Client: The target is the bacterial enzyme dTDP-4-dehydrorhamnose 3,5-epimerase, and the binder is a 68-residue minibinder.
Target sequence: MQVTALEIPGLVLFSQAQHHDHRGYFAETFRRNEFVTACGDVALVQDNVSWSQQGVLRGLHFQHRQPQGKLVQVLNGQVFDVAVDLRPDSACFGQHIGMRLTPGQSLWLPPGFAHGFYTLSDEAVVAYKCSAYFAPDDQYSIRFDDPTLAIDWPWLPDPFDPNQQLLIISDNDAKAPRLSELGLFS
Starting binder sequence: MTLREILEKIKDPQSRERFKRMLKYIKSQGGKMTEAQERFLRRFLERHGVELEDFSKREIRRILRDLN

Backbone model:
Amino acid sequence: MQVTALEIPGLVLFSQAQHHDHRGYFAETFRRNEFVTACGDVALVQDNVSWSQQGVLRGLHFQHRQPQGKLVQVLNGQVFDVAVDLRPDSACFGQHIGMRLTPGQSLWLPPGFAHGFYTLSDEAVVAYKCSAYFAPDDQYSIRFDDPTLAIDWPWLPDPFDPNQQLLIISDNDAKAPRLSELGLFS
Amino acid sequence: MTLREILEKIKDPQSRERFKRMLKYIKSQGGKMTEAQERFLRRFLERHGVELEDFSKREIRRILRDLN
Repeated sequence: MQVTALEIPGLVLFSQAQHHDHRGYFAETFRRNEFVTACGDVALVQDNVSWSQQGVLRGLHFQHRQPQGKLVQVLNGQVFDVAVDLRPDSACFGQHIGMRLTPGQSLWLPPGFAHGFYTLSDEAVVAYKCSAYFAPDDQYSIRFDDPTLAIDWPWLPDPFDPNQQLLIISDNDAKAPRLSELGLFS
Repeated sequence: MTLREILEKIKDPQSRERFKRMLKYIKSQGGKMTEAQERFLRRFLERHGVELEDFSKREIRRILRDLN
């Protein structure tokens, strides 16, 4: 297993071997001792999974008072994954990292990051382990196209409309405020 | 399945409009689709509980006639 610290402090990429044969592949997706060595002794208390068709964008999501660390994994497919630093005293506040994430990779977002992704493959299965439970009264979204964040999403062309980009997004995420409009950070 | 039956399975209005736009585009191309377009349409319909087991030109042509 390879462990890479990313340029925003606290973000960690794990790269794990896939063992292929005629049936498919086998891979370890989580090894606690390696995780603790790289990320600290963080309890992972809730696991979630999503299935997304090509062009689906989810995010940017975070909890504010009950912040979640997330170990993000792609079990199938490929996404462009985004982590935005929202830690109040971070020297990197408002900065982001975006990267393509595929099976055999896990990305750790410590508590205080917003998370989102854009589905590049025909479909993707994204799983993540959380350090805090889902808190419905503490769920927030930041607009995916916030001009201050300036995330360079790798938009795919709509296969049925060459004059449009392919984007499939929930109403909640499409209507999300800009970071400056949230009033949570002073 | 008929166009009406497919549209009844697609519950949300934005998905219905996307489906109609895809059909209009396919019709403008003489009913032909690339492999990538066929995969996208299949995945889209599967998400809405529609399984066209035979993505034949015959089935697509039938659906396109109902569009007008």
The structures and outcomes here are all computed, not measured: each effect is read by comparing how a structure prediction model scores the interface with and without the change. The first variant carries two mutations, E8->R and R47->F. E8, on the binder's helix 1, has no steady target contact, while R47, on helix 3, lies against the target's W51. Does the pair make this a better binder?

Consultant: Yes, a better one, by prediction, so this variant becomes the running best. R8 still touches nothing steadily. F47 lies against the target's W51, S52 and Q53, a wider patch than R47 covered, and the binder's M33 now reaches the target's F160. An aromatic ring plausibly suits a surface that includes a tryptophan, but the two mutations came together, so neither can be given the credit.

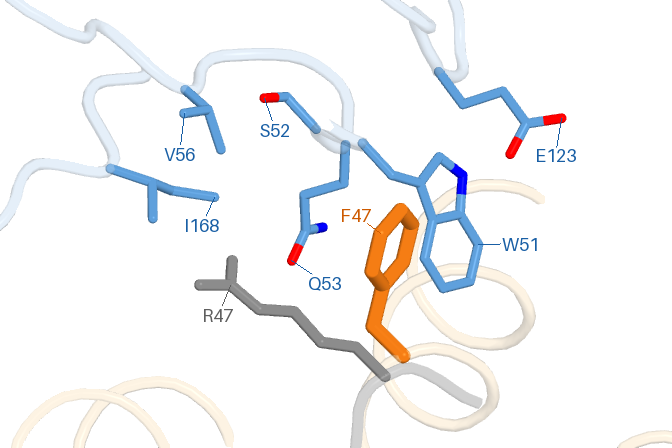
Close-up of R47->F near the target's W51, S52, Q53, V56, E123 and I168, with the old side chain gray, the new one orange and the target's residues blue. Throughout, dashed lines are the polar contacts of just the one model drawn; only those that persist from model to model count as bonds in the text.

Client: Next, M22->H on helix 2. M22 rests against the target's F160. Characterise the binding outcome.

Consultant: Impaired binding is predicted, so the running best keeps M22. H22 still meets the target's F160, but the binder's M33 loses its contact with that same residue, while F40 picks up one with the target's Q54. The likely reason is polarity: histidine is more polar than methionine, and so a less natural partner for a phenylalanine.

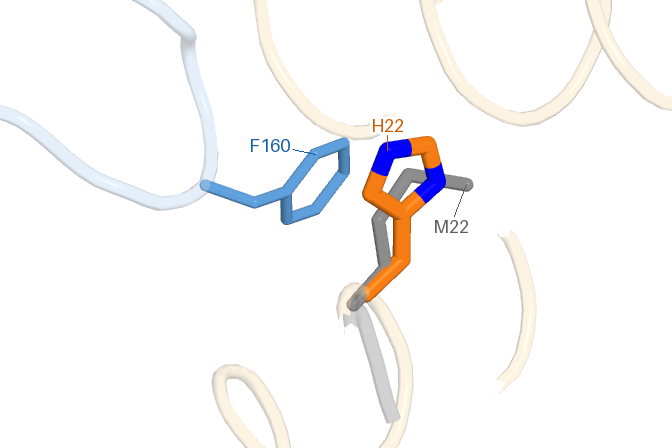
Close-up of M22->H beside the target's F160.

Client: Now a double variant, R18->E on helix 2 with R43->F on helix 3. R18 forms a salt bridge with the target's D158 and hydrogen-bonds to the backbone of L167. R43 forms a salt bridge with the target's E123. Is the pair enhancing, neutral or detrimental to affinity?

Consultant: Detrimental, according to the model, and neither mutation is kept. E18 puts a negative charge close to the target's D158, which is also negative. The binder's R21 partly steps in, with a salt bridge to D158 and a hydrogen bond to the backbone of F160. F43 lies against the target's D122 and E123, and M33 loses F160. Repulsion at D158 is a reasonable suspect, though a ring set against two acidic residues may also cost something, and this variant can't separate them.

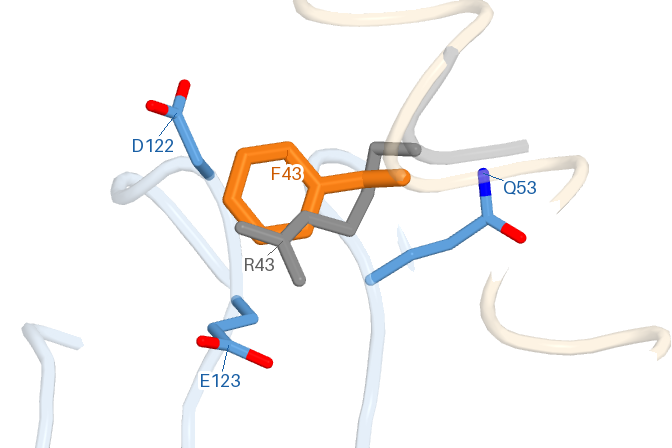
Close-up of R43->F near the target's Q53, D122 and E123.

Client: Quick sanity check on Q14->S with A36->H: gain, loss or wash? Q14, on helix 2, only grazes the target's I169 and D171, and A36, on helix 3, has no steady contact.

Consultant: A gain, in the prediction, and both mutations join the running best. S14 has no steady contact. H36 hydrogen-bonds to the target's Q54 and rests against P159, and the neighbouring F40 now touches Q54 as well. The new contacts make H36 the likelier source of the gain, since its side chain can offer both polarity and a flat ring where alanine offers neither. That remains an inference, because Q14->S came with it.

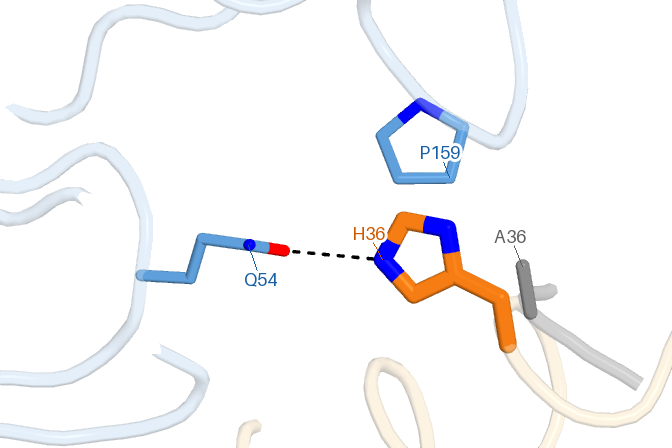
Close-up of A36->H near the target's Q54 and P159.

Client: Suppose H36->S and Q37->L were present together. H36 has the contacts just described, and Q37, also on helix 3, hydrogen-bonds to the backbone of the target's P159 and lies against P159 and F160. Would this become a poorer binder of the target?

Consultant: Yes, a much poorer one, as modelled, so H36 and Q37 both stay. The model doesn't settle on a reliable placement for this variant, so there are no new contacts to read. One plausible reading is that leucine can't make the side-chain hydrogen bond that glutamine gives to P159's backbone. Serine is also smaller than histidine, and the two effects can't be told apart.

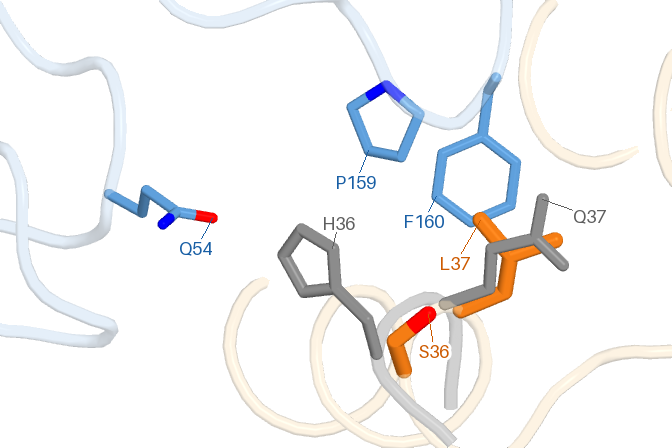
Close-up of H36->S and Q37->L near the target's Q54, P159 and F160.

Client: Tell me what I26->V does to affinity for the target. I26 is on helix 2, against the target's F160.

Consultant: It leaves predicted affinity about unchanged, so the running best keeps I26. V26 still lies against F160, though the binder's M33 drops its own contact there. Valine is only slightly smaller than isoleucine and just as greasy, which probably explains why so little changes.

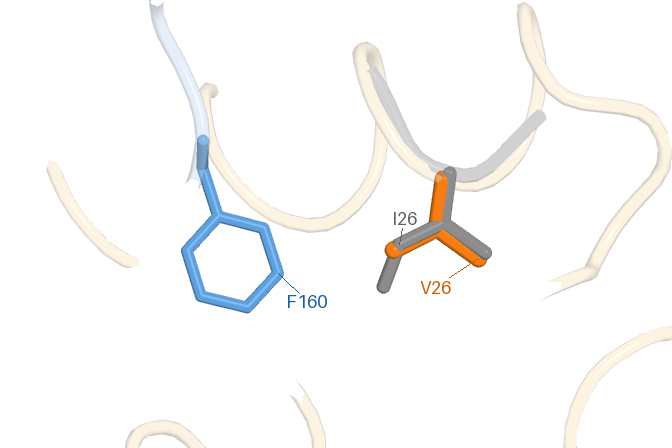
Close-up of I26->V beside the target's F160.

Client: Back to position 47, with F47->S alone. F47 covers the target's W51, S52 and Q53. Does losing the ring make this a better binder?

Consultant: It's no different, as far as the model can tell, and F47 stays in the running best. S47 keeps only the contact with the target's W51, while the binder's R43 now leans on W51 too. That extra contact may make up for part of what the ring gave. The result also tempers the first variant: the aromatic ring at 47 doesn't look essential in this later background.

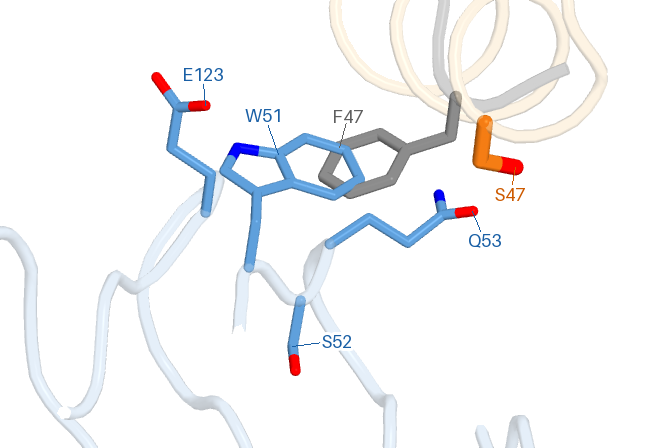
Close-up of F47->S near the target's W51, S52, Q53 and E123.

Client: Then F44->I with F47->Y, both on helix 3. F44 lies against the target's Q53, and F47 against W51, S52 and Q53. Characterise the binding outcome.

Consultant: Severely impaired binding, by prediction, and neither mutation is adopted. The model gives no dependable arrangement of this complex, so the new contacts are unknown. Since F47->S alone costs almost nothing, the loss of the aromatic ring at 44 draws more suspicion, but tyrosine at 47 was never tried by itself.

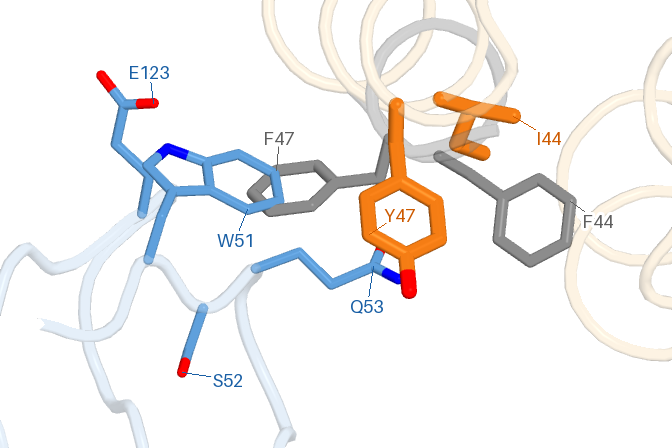
Close-up of F44->I and F47->Y near the target's W51, S52, Q53 and E123.

Client: Classify M22->L with F44->N: enhancing, neutral or detrimental to interface affinity? M22 meets the target's F160, and F44 meets Q53.

Consultant: Strongly detrimental, in the model's view, so M22 and F44 remain. Again there is no trustworthy pose to inspect. Leucine is still greasy, so the larger change in character is at 44, where a small polar side chain replaces an aromatic one. That makes F44->N the more natural suspect, without proving it.

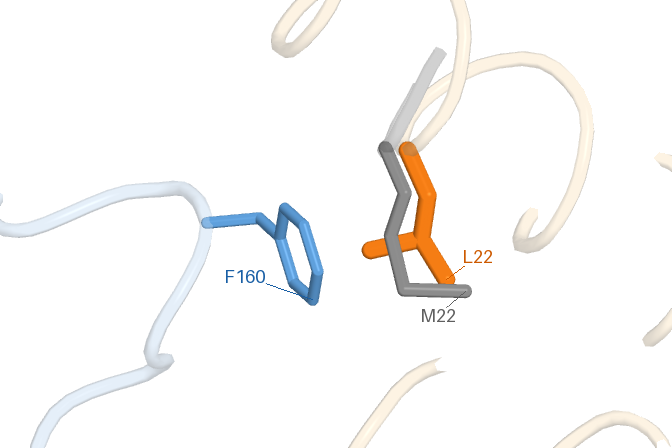
Close-up of M22->L beside the target's F160.

Client: Quick sanity check on R39->W with F47->L, both on helix 3: gain, loss or wash? R39 forms a salt bridge with the target's D122, and F47 has its usual three contacts.

Consultant: A large loss is predicted, and the running best doesn't move. W39 lies against D122 but has no charge to pair with it. L47 keeps the target's W51 and Q53 but not S52. R43 gains a contact with W51, and M33 loses F160. The missing salt bridge at D122 is the plainest candidate, though the change at 47 came with it.

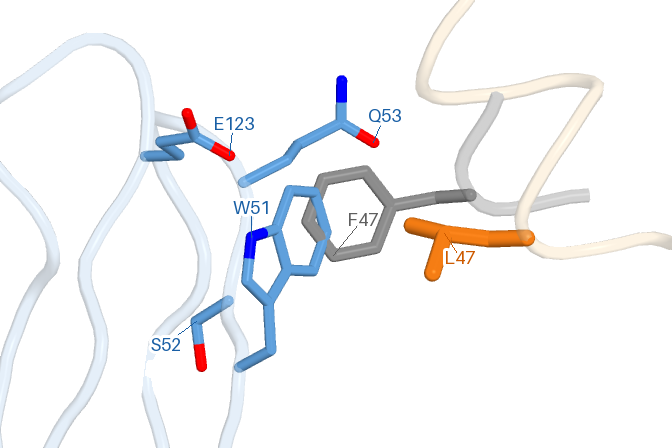
Close-up of F47->L near the target's W51, S52, Q53 and E123.

Client: Suppose R43->A were present, removing the salt bridge between R43 and the target's E123. Would this become a poorer binder?

Consultant: No, about as good as before, by the model's estimate, and R43 is retained. A43 hardly reaches the target, with just a glancing contact at Q53. The binder's D12 also ends up close to the target's D171, two negative charges near each other. The salt bridge to E123 therefore seems to contribute little overall, perhaps because a charged pair at a surface gives up favourable contact with water in order to form.

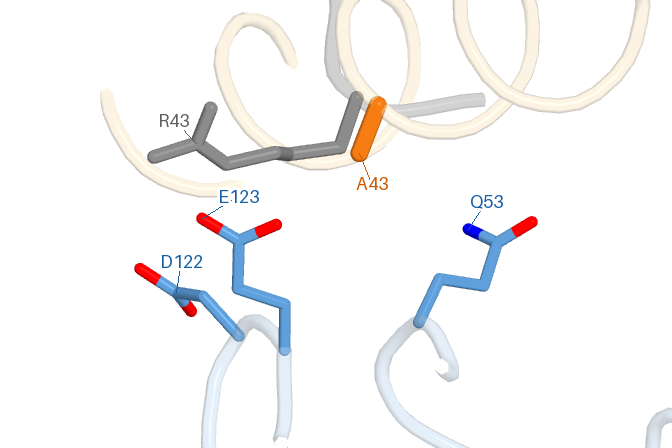
Close-up of R43->A near the target's Q53, D122 and E123.

Client: Tell me what Q37->D with F47->K does to affinity for the target. Q37 hydrogen-bonds to P159's backbone and lies against P159 and F160, and F47 covers W51, S52 and Q53.

Consultant: It lowers predicted affinity sharply, so both original residues stay. No reliable pose comes out, which leaves the new contacts open. Aspartate is shorter than glutamine and negatively charged, so it may not replace Q37's contacts. Position 37 has now been changed twice, each time with a partner mutation and each time with a severe predicted loss.

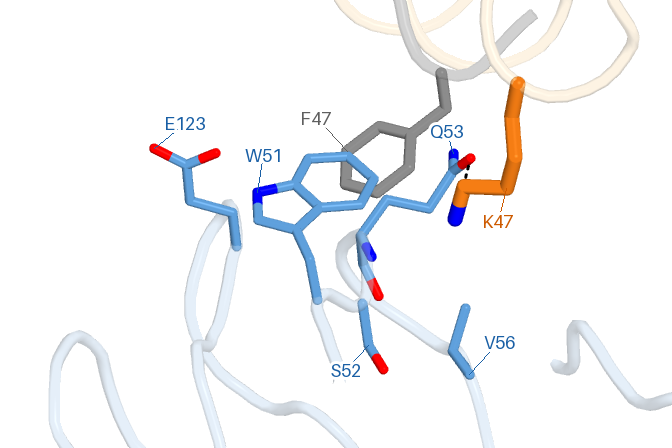
Close-up of F47->K near the target's W51, S52, Q53, V56 and E123.

Client: Does H48->N with I63->L make this a better binder? H48 is on helix 3 and I63 on helix 4, and neither has a steady target contact.

Consultant: Yes, a better one, by prediction, and both mutations enter the running best. N48 and L63 don't touch the target steadily either, so the contacts don't explain the gain. An effect on the binder's own fold is possible, but nothing here shows it.

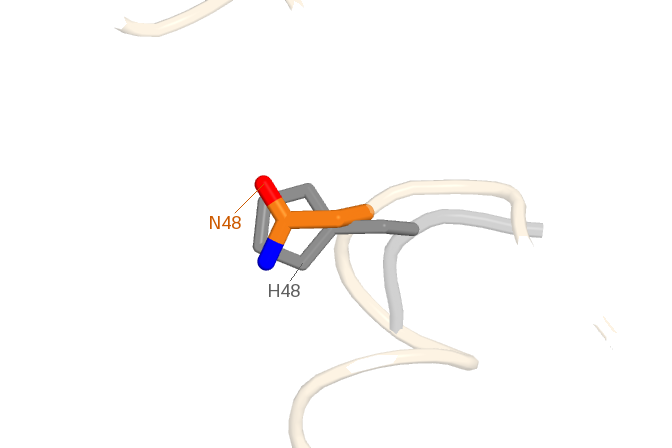
Close-up of H48->N, with no target residue near enough to be drawn.

Client: Characterise the binding outcome of M22->F, which swaps the methionine against the target's F160 for a ring.

Consultant: Badly impaired binding, as predicted, so M22 stays. F22 does meet F160, and the binder's R18, L41 and F44 crowd onto it as well. In exchange, Y25 loses both F160 and P162, and R18 loses its hydrogen bond to L167's backbone. The bulkier, stiffer ring probably displaces its neighbours, so more contact with F160 doesn't mean a better interface.

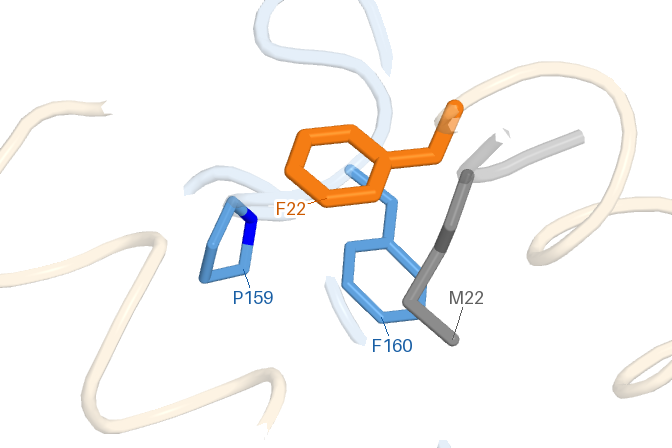
Close-up of M22->F near the target's P159 and F160.

Client: Classify R43->N: enhancing, neutral or detrimental to interface affinity? R43 still has its salt bridge with the target's E123.

Consultant: Enhancing, the model suggests, and N43 is carried forward. The salt bridge is gone, and N43 instead hydrogen-bonds to the backbone of the target's D122. Alanine at this position made little difference, so the benefit likely comes from asparagine's polar side chain and not simply from removing arginine.

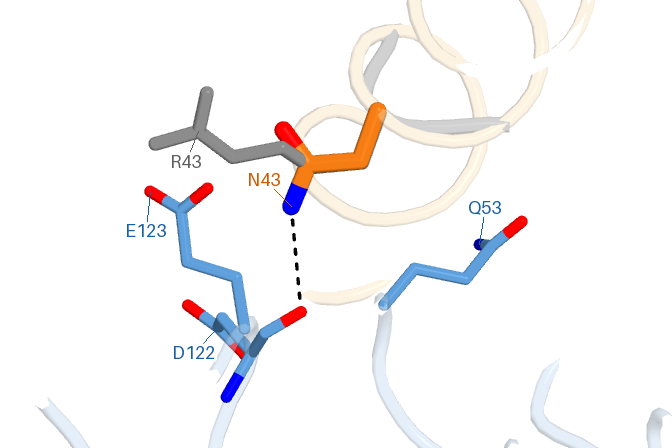
Close-up of R43->N near the target's Q53, D122 and E123.

Client: Quick sanity check on R39->K: gain, loss or wash? R39 forms a salt bridge with the target's D122.

Consultant: A wash, in the prediction, so R39 stays. K39 keeps the salt bridge and lies against D122, although the binder's D12 again sits near the target's D171. Both side chains are positively charged, which probably explains the similar result.

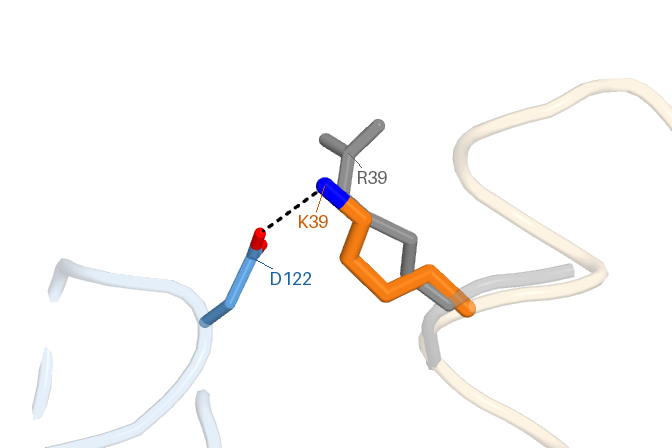
Close-up of R39->K beside the target's D122.

Client: Which design is the best overall, then?

Consultant: The one that took in R43->N. Relative to the start it carries E8->R, Q14->S, A36->H, R43->N, R47->F, H48->N and I63->L, and it is predicted to be a far better binder than the starting design.
Best design: MTLREILRKIKDPSSRERFKRMLKYIKSQGGKMTEHQERFLRNFLEFNGVELEDFSKREIRRLLRDLN

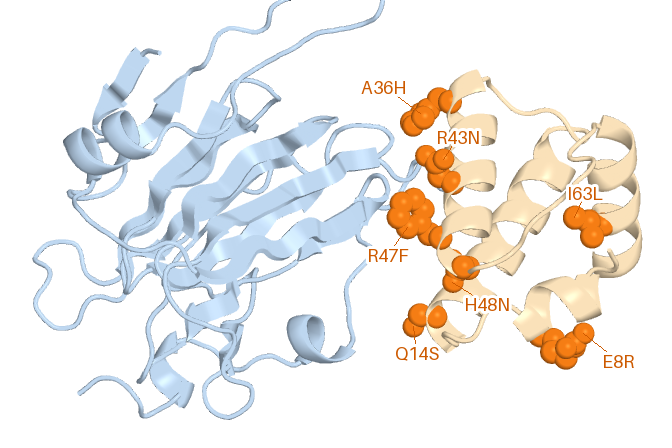
The whole final complex, with the target pale blue, the binder pale orange and the side chains that differ from the start shown as orange spheres.

Client: So what does this target want from a binder?

Consultant: The predictions favor two helices working together. On helix 2, M22, Y25 and I26 gather on the target's F160. Position 22 looks best as a flexible, greasy methionine: histidine and phenylalanine both lose, and leucine fails in company with F44->N. Position 26 accepts isoleucine or valine. Position 18 favors a positive charge facing D158, since glutamate there fares worse, though only tested alongside R43->F.

On helix 3, H36 and Q37 combine polar and packing contacts around Q54, P159 and F160. Position 37 appears to need its glutamine, with the caveat that both replacements came in pairs. Position 39 wants a positive charge for D122, and arginine and lysine serve about equally. Position 43 favors a small polar side chain that can reach D122's backbone. F40 touches Q54, P159, F160 and L166, but it was never varied. F44 is best left aromatic, again on evidence from pairs only. Position 47 is more forgiving, as phenylalanine and serine come out about level against W51.

What to avoid, on these predictions, is negative charge facing D158, loss of the positive charge at D122, and extra bulk at F160 that pushes neighbouring side chains away. Whether any of these designs binds in reality remains untested.